Mutational study of a minibinder against a Nocardiopsis GntR-family regulator

The target was a GntR-family transcriptional regulator from Nocardiopsis, or possibly one domain of it.

Target sequence: MTTPLPDGYGPNSRIKEGPEPKYVQLAAILAARIDRGDFPEDTPLPSVAKLQTAYGVSRGTAQRAVSVLAEHGRVRVSNGKGAWPVHT

Starting minibinder sequence: SRARYYRRRLRRYFRRFVRRLRRRFPRISGRLIERIAERAIDRLVEEIIRDNFPATEEDMDDVLDWAADIAEDVAKEIL

The two are predicted to dock like this:
């Protein structure tokens, strides 16, 4: 079961206030950044702590966003070590 | 209000949360741990609402881990 990613977010988008959960927005932004090539081979996504700071979101939001990307097959999570984009 | 709803729901887990904090902060008194726990729950509710986070759909262990990280921040402010 997969949370659909919303349209209208690009790699430079900001998190918007409003009814849409911030974790859905962040997942869409990070997916766009993966597509743009911001995380080349063997480059992990920023840590949860860095995502919180960079996007002004809670820990739960940052973690959930990464989980959504993993559910979509966009990242591979290594326990305690980070999340890496899936390049195909 | 959504704040009261989440606070009431999370209060059911308060003793479980306090036990988790005692393991994480074994040198802090039980009275102070409970004060830290109360403030951490309040901040967690604020973060859930601010982010429109669907807390009712989450695994409670994940939510309590999030609260425990907030509690670490609260403890640093007090100490």
């Amino acid at each position: 079961m997969t949370t659909p990613l919303p349209d209208g977010y690009g790699p430079n988008s900001r998190i918007k206030e409003g009814p849409e959960p911030k974790y859905v927005q962040l997942a869409a932004i990070l997916a766009a950044r993966i597509d743009r090539g911001d995380f080349p081979e063997d480059t992990p996504l920023p840590s949860v702590a860095k995502l919180q700071t960079a996007y002004g979101v809670s820990r739960g939001t940052a973690q959930r966003a990464v989980s959504v990307l993993a559910e979509h097959g966009r990242v591979r999570v290594s326990n305690g070590k980070g999340a890496w984009p899936v390049h195909t | 209000s959504r704040a009261r709803y989440y606070r009431r729901r999370l209060r059911r887990y308060f003793r479980r949360f306090v036990r988790r904090l005692r393991r994480r902060f074994p040198r802090i008194s039980g009275r102070l741990i409970e004060r830290i726990a109360e403030r951490a729950i309040d901040r967690l509710v604020e973060e859930i609402i601010r982010d429109n986070f669907p807390a009712t759909e989450e695994d409670m262990d994940d939510v309590l881990d999030w609260a425990a990280d907030i509690a670490e921040d609260v403890a640093k402010e007090i100490l």

All structures and effects described here were computed rather than measured, each effect coming from a comparison of predicted interfaces.

The first trial put leucine in place of Trp66, a residue in the binder's third helix that packed against Ser58 and Gly60 of the target. Predicted binding was weaker, and the starting design remained the current lead. The variant could not be placed on the target with confidence, so its contacts were unknown. Glycine has no side chain and leaves the backbone exposed, and a broad indole ring probably covered this patch better than leucine could.

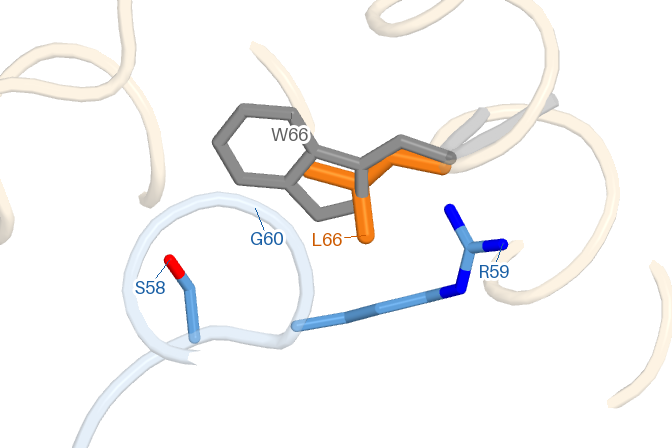
Leucine in place of Trp66, laid onto the earlier pose near target Ser58, Arg59 and Gly60, with the old side chain in gray, the new one in orange and target residues in blue. In every panel, a dashed line is a polar contact in that particular model; a bond that most other predictions lack is treated as absent in the text.

The second trial tried isoleucine in place of the same Trp66, again removing the ring from target Ser58 and Gly60. This mutation was expected to reduce affinity greatly and was dropped. No reliable binding mode emerged. Isoleucine is also smaller than tryptophan, and its branching close to the backbone suits a helix less well than leucine's shape, which may explain the heavier penalty.

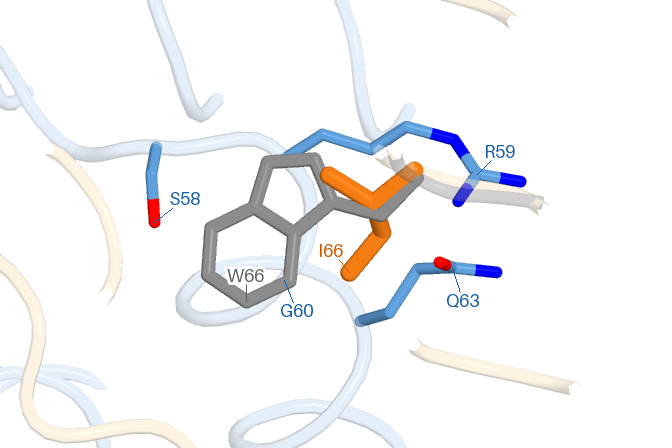
Isoleucine in place of Trp66, overlaid on the earlier pose with target Ser58, Arg59, Gly60 and Gln63.

In the third trial, glutamate in place of Trp66 brought a negative charge to the position that lay against target Ser58 and Gly60. The change was expected to hurt, and tryptophan was kept. The variant's placement was again uncertain. Although the target's Arg59 was nearby, an opposite charge apparently could not substitute for a large, flat packing surface.

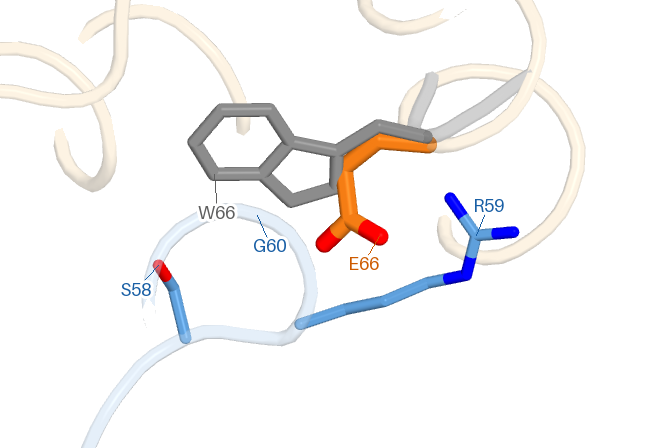
Glutamate in place of Trp66, superposed on the earlier pose beside target Ser58, Arg59 and Gly60.

The fourth trial combined leucine in place of Trp66 with phenylalanine in place of Pro54. The tryptophan had covered target Ser58 and Gly60, while the proline, in the loop between the binder's second and third helices, rested on target Tyr23. Predicted binding was much weaker, and neither mutation was retained. The prediction gave no dependable contacts. Because leucine alone had cost less, the phenylalanine probably added to the damage, perhaps by removing the rigidity that proline gave the loop.

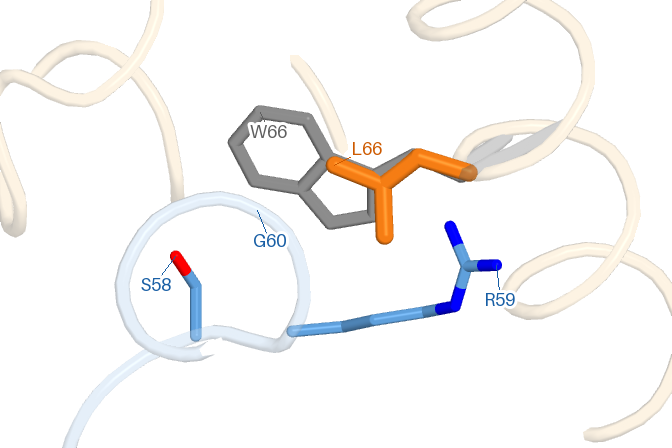
Leucine in place of Trp66, one of the two mutations, laid onto the earlier pose near target Ser58, Arg59 and Gly60.

Histidine in place of Arg50 was the subject of the fifth trial. This arginine, at the end of the binder's second helix, formed a backbone hydrogen bond with target Lys22. The mutation was expected to reduce affinity and was set aside. The complex was too uncertain to show whether the bond survived. A backbone bond needs no particular side chain, so the effect may have been indirect, with histidine supporting the helix less well than arginine.

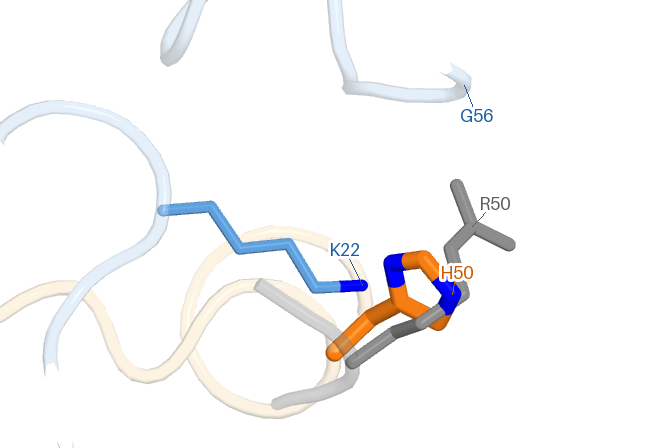
Histidine in place of Arg50, shown with target Lys22 and Gly56.

The sixth trial placed glutamate at the position of Asp62, a third-helix residue that only grazed target Arg59. Predicted binding was much stronger, and the variant became the current lead. The glutamate made just slight contact with target Gly60 and Arg64, too little by itself to explain so large a gain. Its extra methylene group may have brought the charge within better reach of Arg64, and glutamate also generally favors helices more than aspartate does.

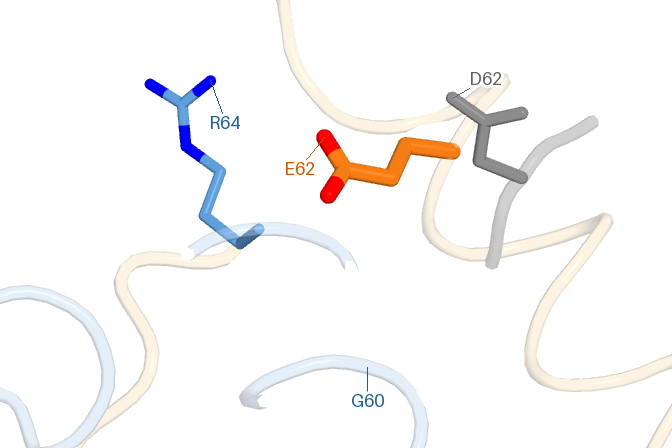
Glutamate in place of Asp62, shown with target Gly60 and Arg64.

The seventh trial introduced glycine in place of Asp69, further along the third helix, where the aspartate packed against target Arg59 and formed a salt bridge with it. The mutation was expected to enhance affinity and joined Glu62 in the current lead. Gly69 made a backbone hydrogen bond to Arg59. Glycine usually destabilizes a helix, but here the absence of a side chain may have let the arginine approach the main chain, making the salt bridge at this position dispensable.

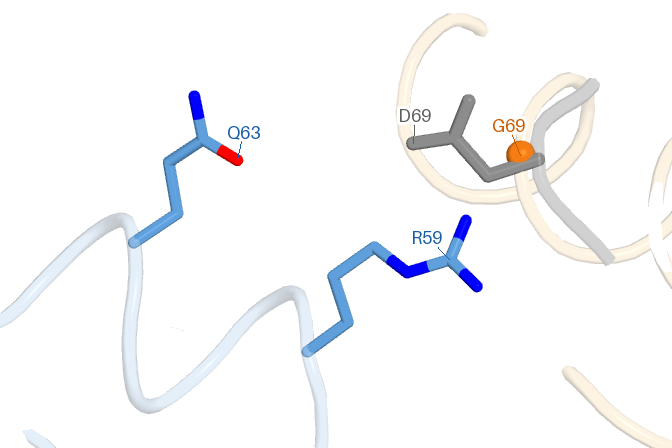
Glycine in place of Asp69, shown with target Arg59 and Gln63.

The eighth trial paired leucine in place of Phe53 with lysine in place of Glu62. In the current lead, Phe53 reached from the binder's loop to pack against target Tyr23, Thr61 and Arg64, and Glu62 now lay against Arg64 and formed a salt bridge with it. Together the mutations were expected to hurt considerably, and both were discarded. No trustworthy arrangement of the chains was found. Losing the aromatic ring and setting a positive charge beside an arginine were both plausible causes, which this trial could not separate.

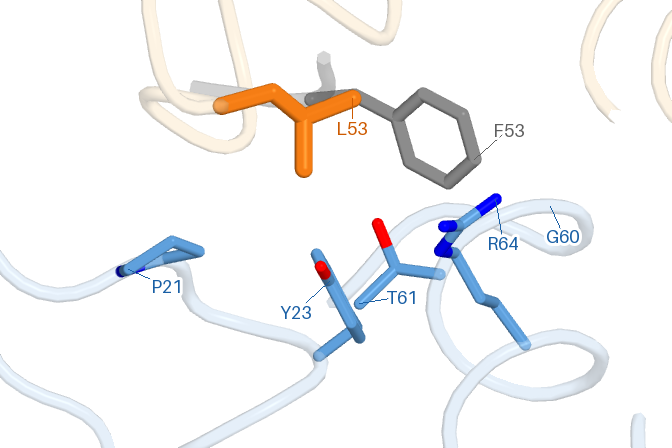
Leucine in place of Phe53, one of the two mutations, with target Pro21, Tyr23, Gly60, Thr61 and Arg64.

In the ninth trial, proline in place of Glu62 removed the side chain that packed and paired with target Arg64. A large reduction in affinity was expected, so glutamate stayed. The proline made no persistent contact with the target. Elsewhere, the binder's Asn52 lost its hydrogen bond to the backbone of target Pro19, and the binder's Asp59 lost its salt bridge with Arg64. These wider losses suggested that proline, which lacks a backbone amide hydrogen, had distorted the third helix and shifted the preceding loop.

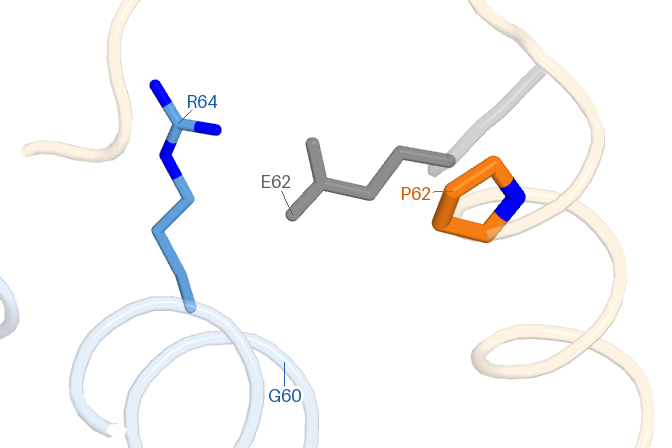
Proline in place of Glu62, shown with target Gly60 and Arg64.

The tenth trial used isoleucine in place of Asp51 together with phenylalanine in place of Pro54, the residue resting on target Tyr23. Asp51, at the end of the second helix, packed against target Lys22 and Thr61, and held Lys22 through both a salt bridge and a hydrogen bond between backbones. It also hydrogen-bonded to Thr61 and to the side chain and backbone of Ser58. Predicted binding was far weaker, and the current lead was unchanged. The variant's position on the target remained unresolved. Isoleucine cannot reproduce the polar bonds of a carboxylate, although the mutation at Pro54 may have shared responsibility.

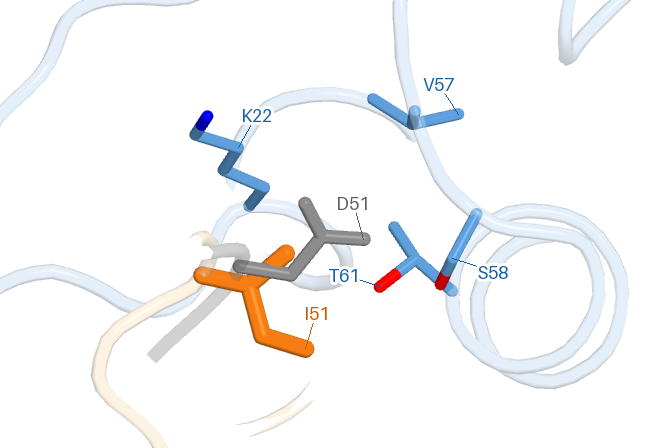
Isoleucine in place of Asp51, one of the two mutations, overlaid on the earlier pose with target Lys22, Val57, Ser58 and Thr61.

The eleventh trial changed that position alone, with tryptophan in place of Asp51 and its links to target Lys22, Ser58 and Thr61. This was expected to reduce affinity sharply and was not pursued. Once more, no credible complex was obtained. The site appeared to need a small, negatively charged hydrogen-bond acceptor, and a bulky indole would probably crowd the polar groups while leaving them without a partner.

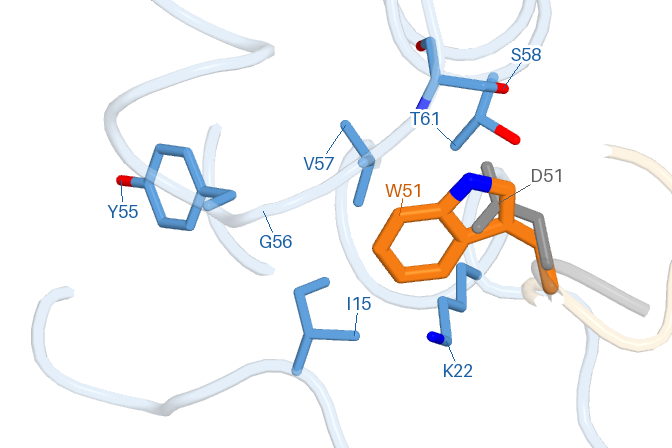
Tryptophan in place of Asp51, laid onto the earlier pose among target residues including Lys22, Ser58 and Thr61.

For the twelfth trial, threonine in place of Asn52 was combined with glutamate in place of Asp73. The loop asparagine packed against target Pro19 and hydrogen-bonded to its backbone, while Asp73, in the third helix, formed a salt bridge with target Arg59. The pair was expected to hurt badly and was rejected. The new contacts could not be established. Threonine may have altered the loop's conformation, or the longer acid may have been misaligned with Arg59, but neither was tested alone.

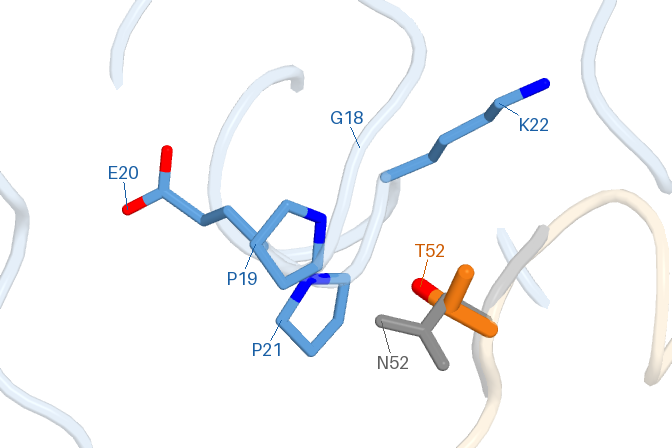
Threonine in place of Asn52, one of the two mutations, superposed on the earlier pose beside the target segment from Gly18 to Lys22.

The thirteenth trial put arginine in place of Glu46, in the second helix, and asparagine in place of Asp65, in the third. Neither original residue touched the target consistently. The combination was expected to help, and both mutations entered the current lead. The new side chains also made no lasting contact with the target, so the contacts did not explain the gain. Both changes reduced the binder's negative charge and may have eased repulsion among its own acidic residues.

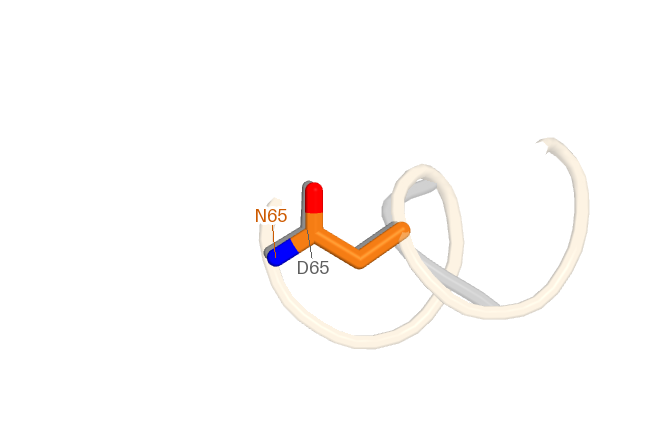
Asparagine in place of Asp65, one of the two mutations, with no target residue close enough to be drawn.

The fourteenth trial tested proline in place of Phe53, whose ring packed against target Tyr23, Thr61 and Arg64. Predicted binding was much weaker, and phenylalanine was retained. The variant had no well-defined placement on the target. Proline probably could not span the surface that the aromatic ring had covered, and it would also restrict the loop's backbone.

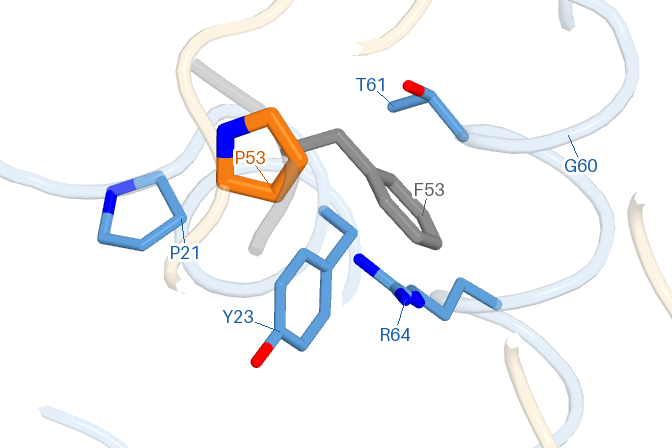
Proline in place of Phe53, shown with target Pro21, Tyr23, Gly60, Thr61 and Arg64.

The fifteenth trial introduced phenylalanine in place of Leu10 in the first helix, leucine in place of Ile28 in the following loop, isoleucine in place of Val45 in the second helix, and asparagine in place of Asp59 in the next loop. Of the original residues, only Asp59 engaged the target steadily, through a salt bridge with Arg64. The set was expected to enhance affinity and was carried forward whole. Asn59 merely brushed Arg64, and the other new residues had no regular contact with the target. The hydrophobic changes may have improved the binder's internal packing, but no single mutation could be credited.

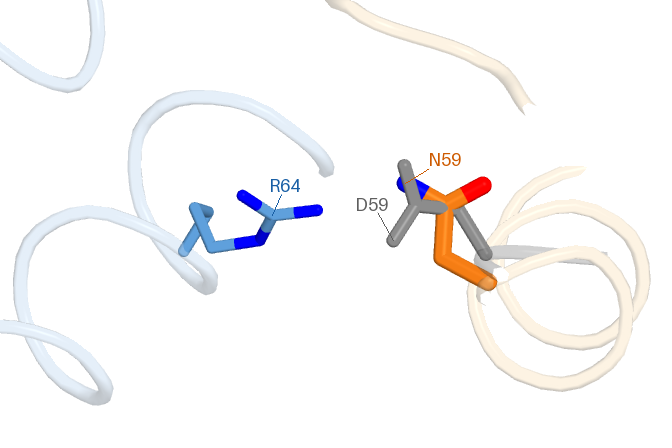
Asparagine in place of the binder's Asp59, one of the four mutations, shown with target Arg64.

The sixteenth trial placed tryptophan at the position of Phe53, enlarging the ring that lay against target Tyr23, Thr61 and Arg64. The mutation was expected to reduce affinity substantially and was not adopted. Tryptophan still packed against Tyr23 and Arg64, but touched Gly60 instead of Thr61. The binder's Pro54 gained contact with target Pro21, and its Arg50 no longer lay close to the like-charged Lys22. These seemingly helpful changes did not offset the loss, perhaps because the larger ring displaced the loop. Together with the proline result, this suggested a site closely matched to phenylalanine.

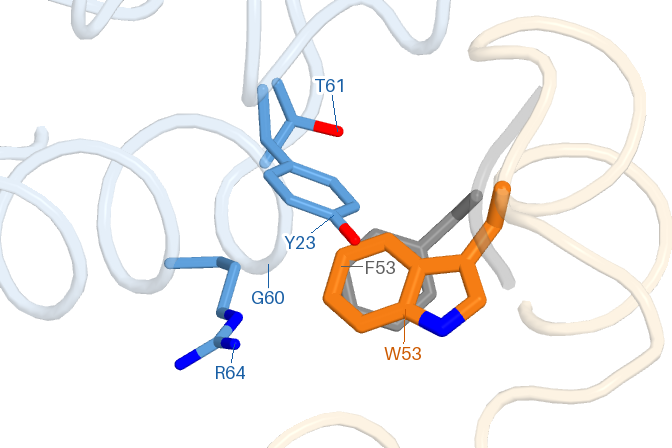
Tryptophan in place of Phe53, shown with target Tyr23, Gly60, Thr61 and Arg64.

The best design overall was the one from the fifteenth trial, which carried Phe10, Leu28, Ile45, Arg46, Asn59, Glu62, Asn65 and Gly69. Its interface was modelled with confidence, and its predicted binding was much stronger than that of the starting design.

Final minibinder sequence: SRARYYRRRFRRYFRRFVRRLRRRFPRLSGRLIERIAERAIDRLIREIIRDNFPATEENMDEVLNWAAGIAEDVAKEIL

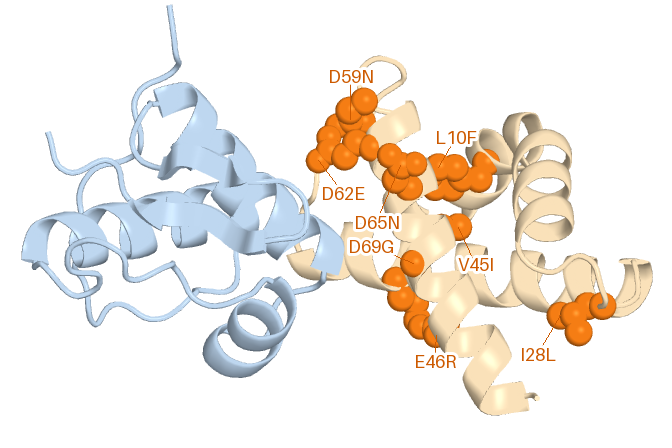
The whole final complex, with the target in pale blue, the binder in pale orange and the side chains that differ from the start as orange spheres.

The predictions favored a binder with a small acid, Asp51, bonded to target Lys22, Ser58 and Thr61, and with an aromatic residue of the right size at each packing site: Phe53 against target Tyr23, Thr61 and Arg64, and Trp66 over target Ser58 and Gly60. The target's arginines were best met by Glu62 at Arg64, and by Asp73 and the exposed backbone of Gly69 at Arg59. The binder's Glu47, Arg50, Asn52 and Pro54 completed the interface at target Ser58, Lys22, Pro19 and Tyr23 respectively, although the evidence for keeping Asn52 and Pro54 came only from paired mutations, and Glu47 was never varied. The predictions disfavored hydrophobic bulk at binder position 51, smaller side chains at 66, histidine at 50, proline at 53 or 62, and a larger ring at 53. They also suggested that a salt bridge was not always worth preserving, and that residues outside the interface were worth exploring once the central contacts were in place.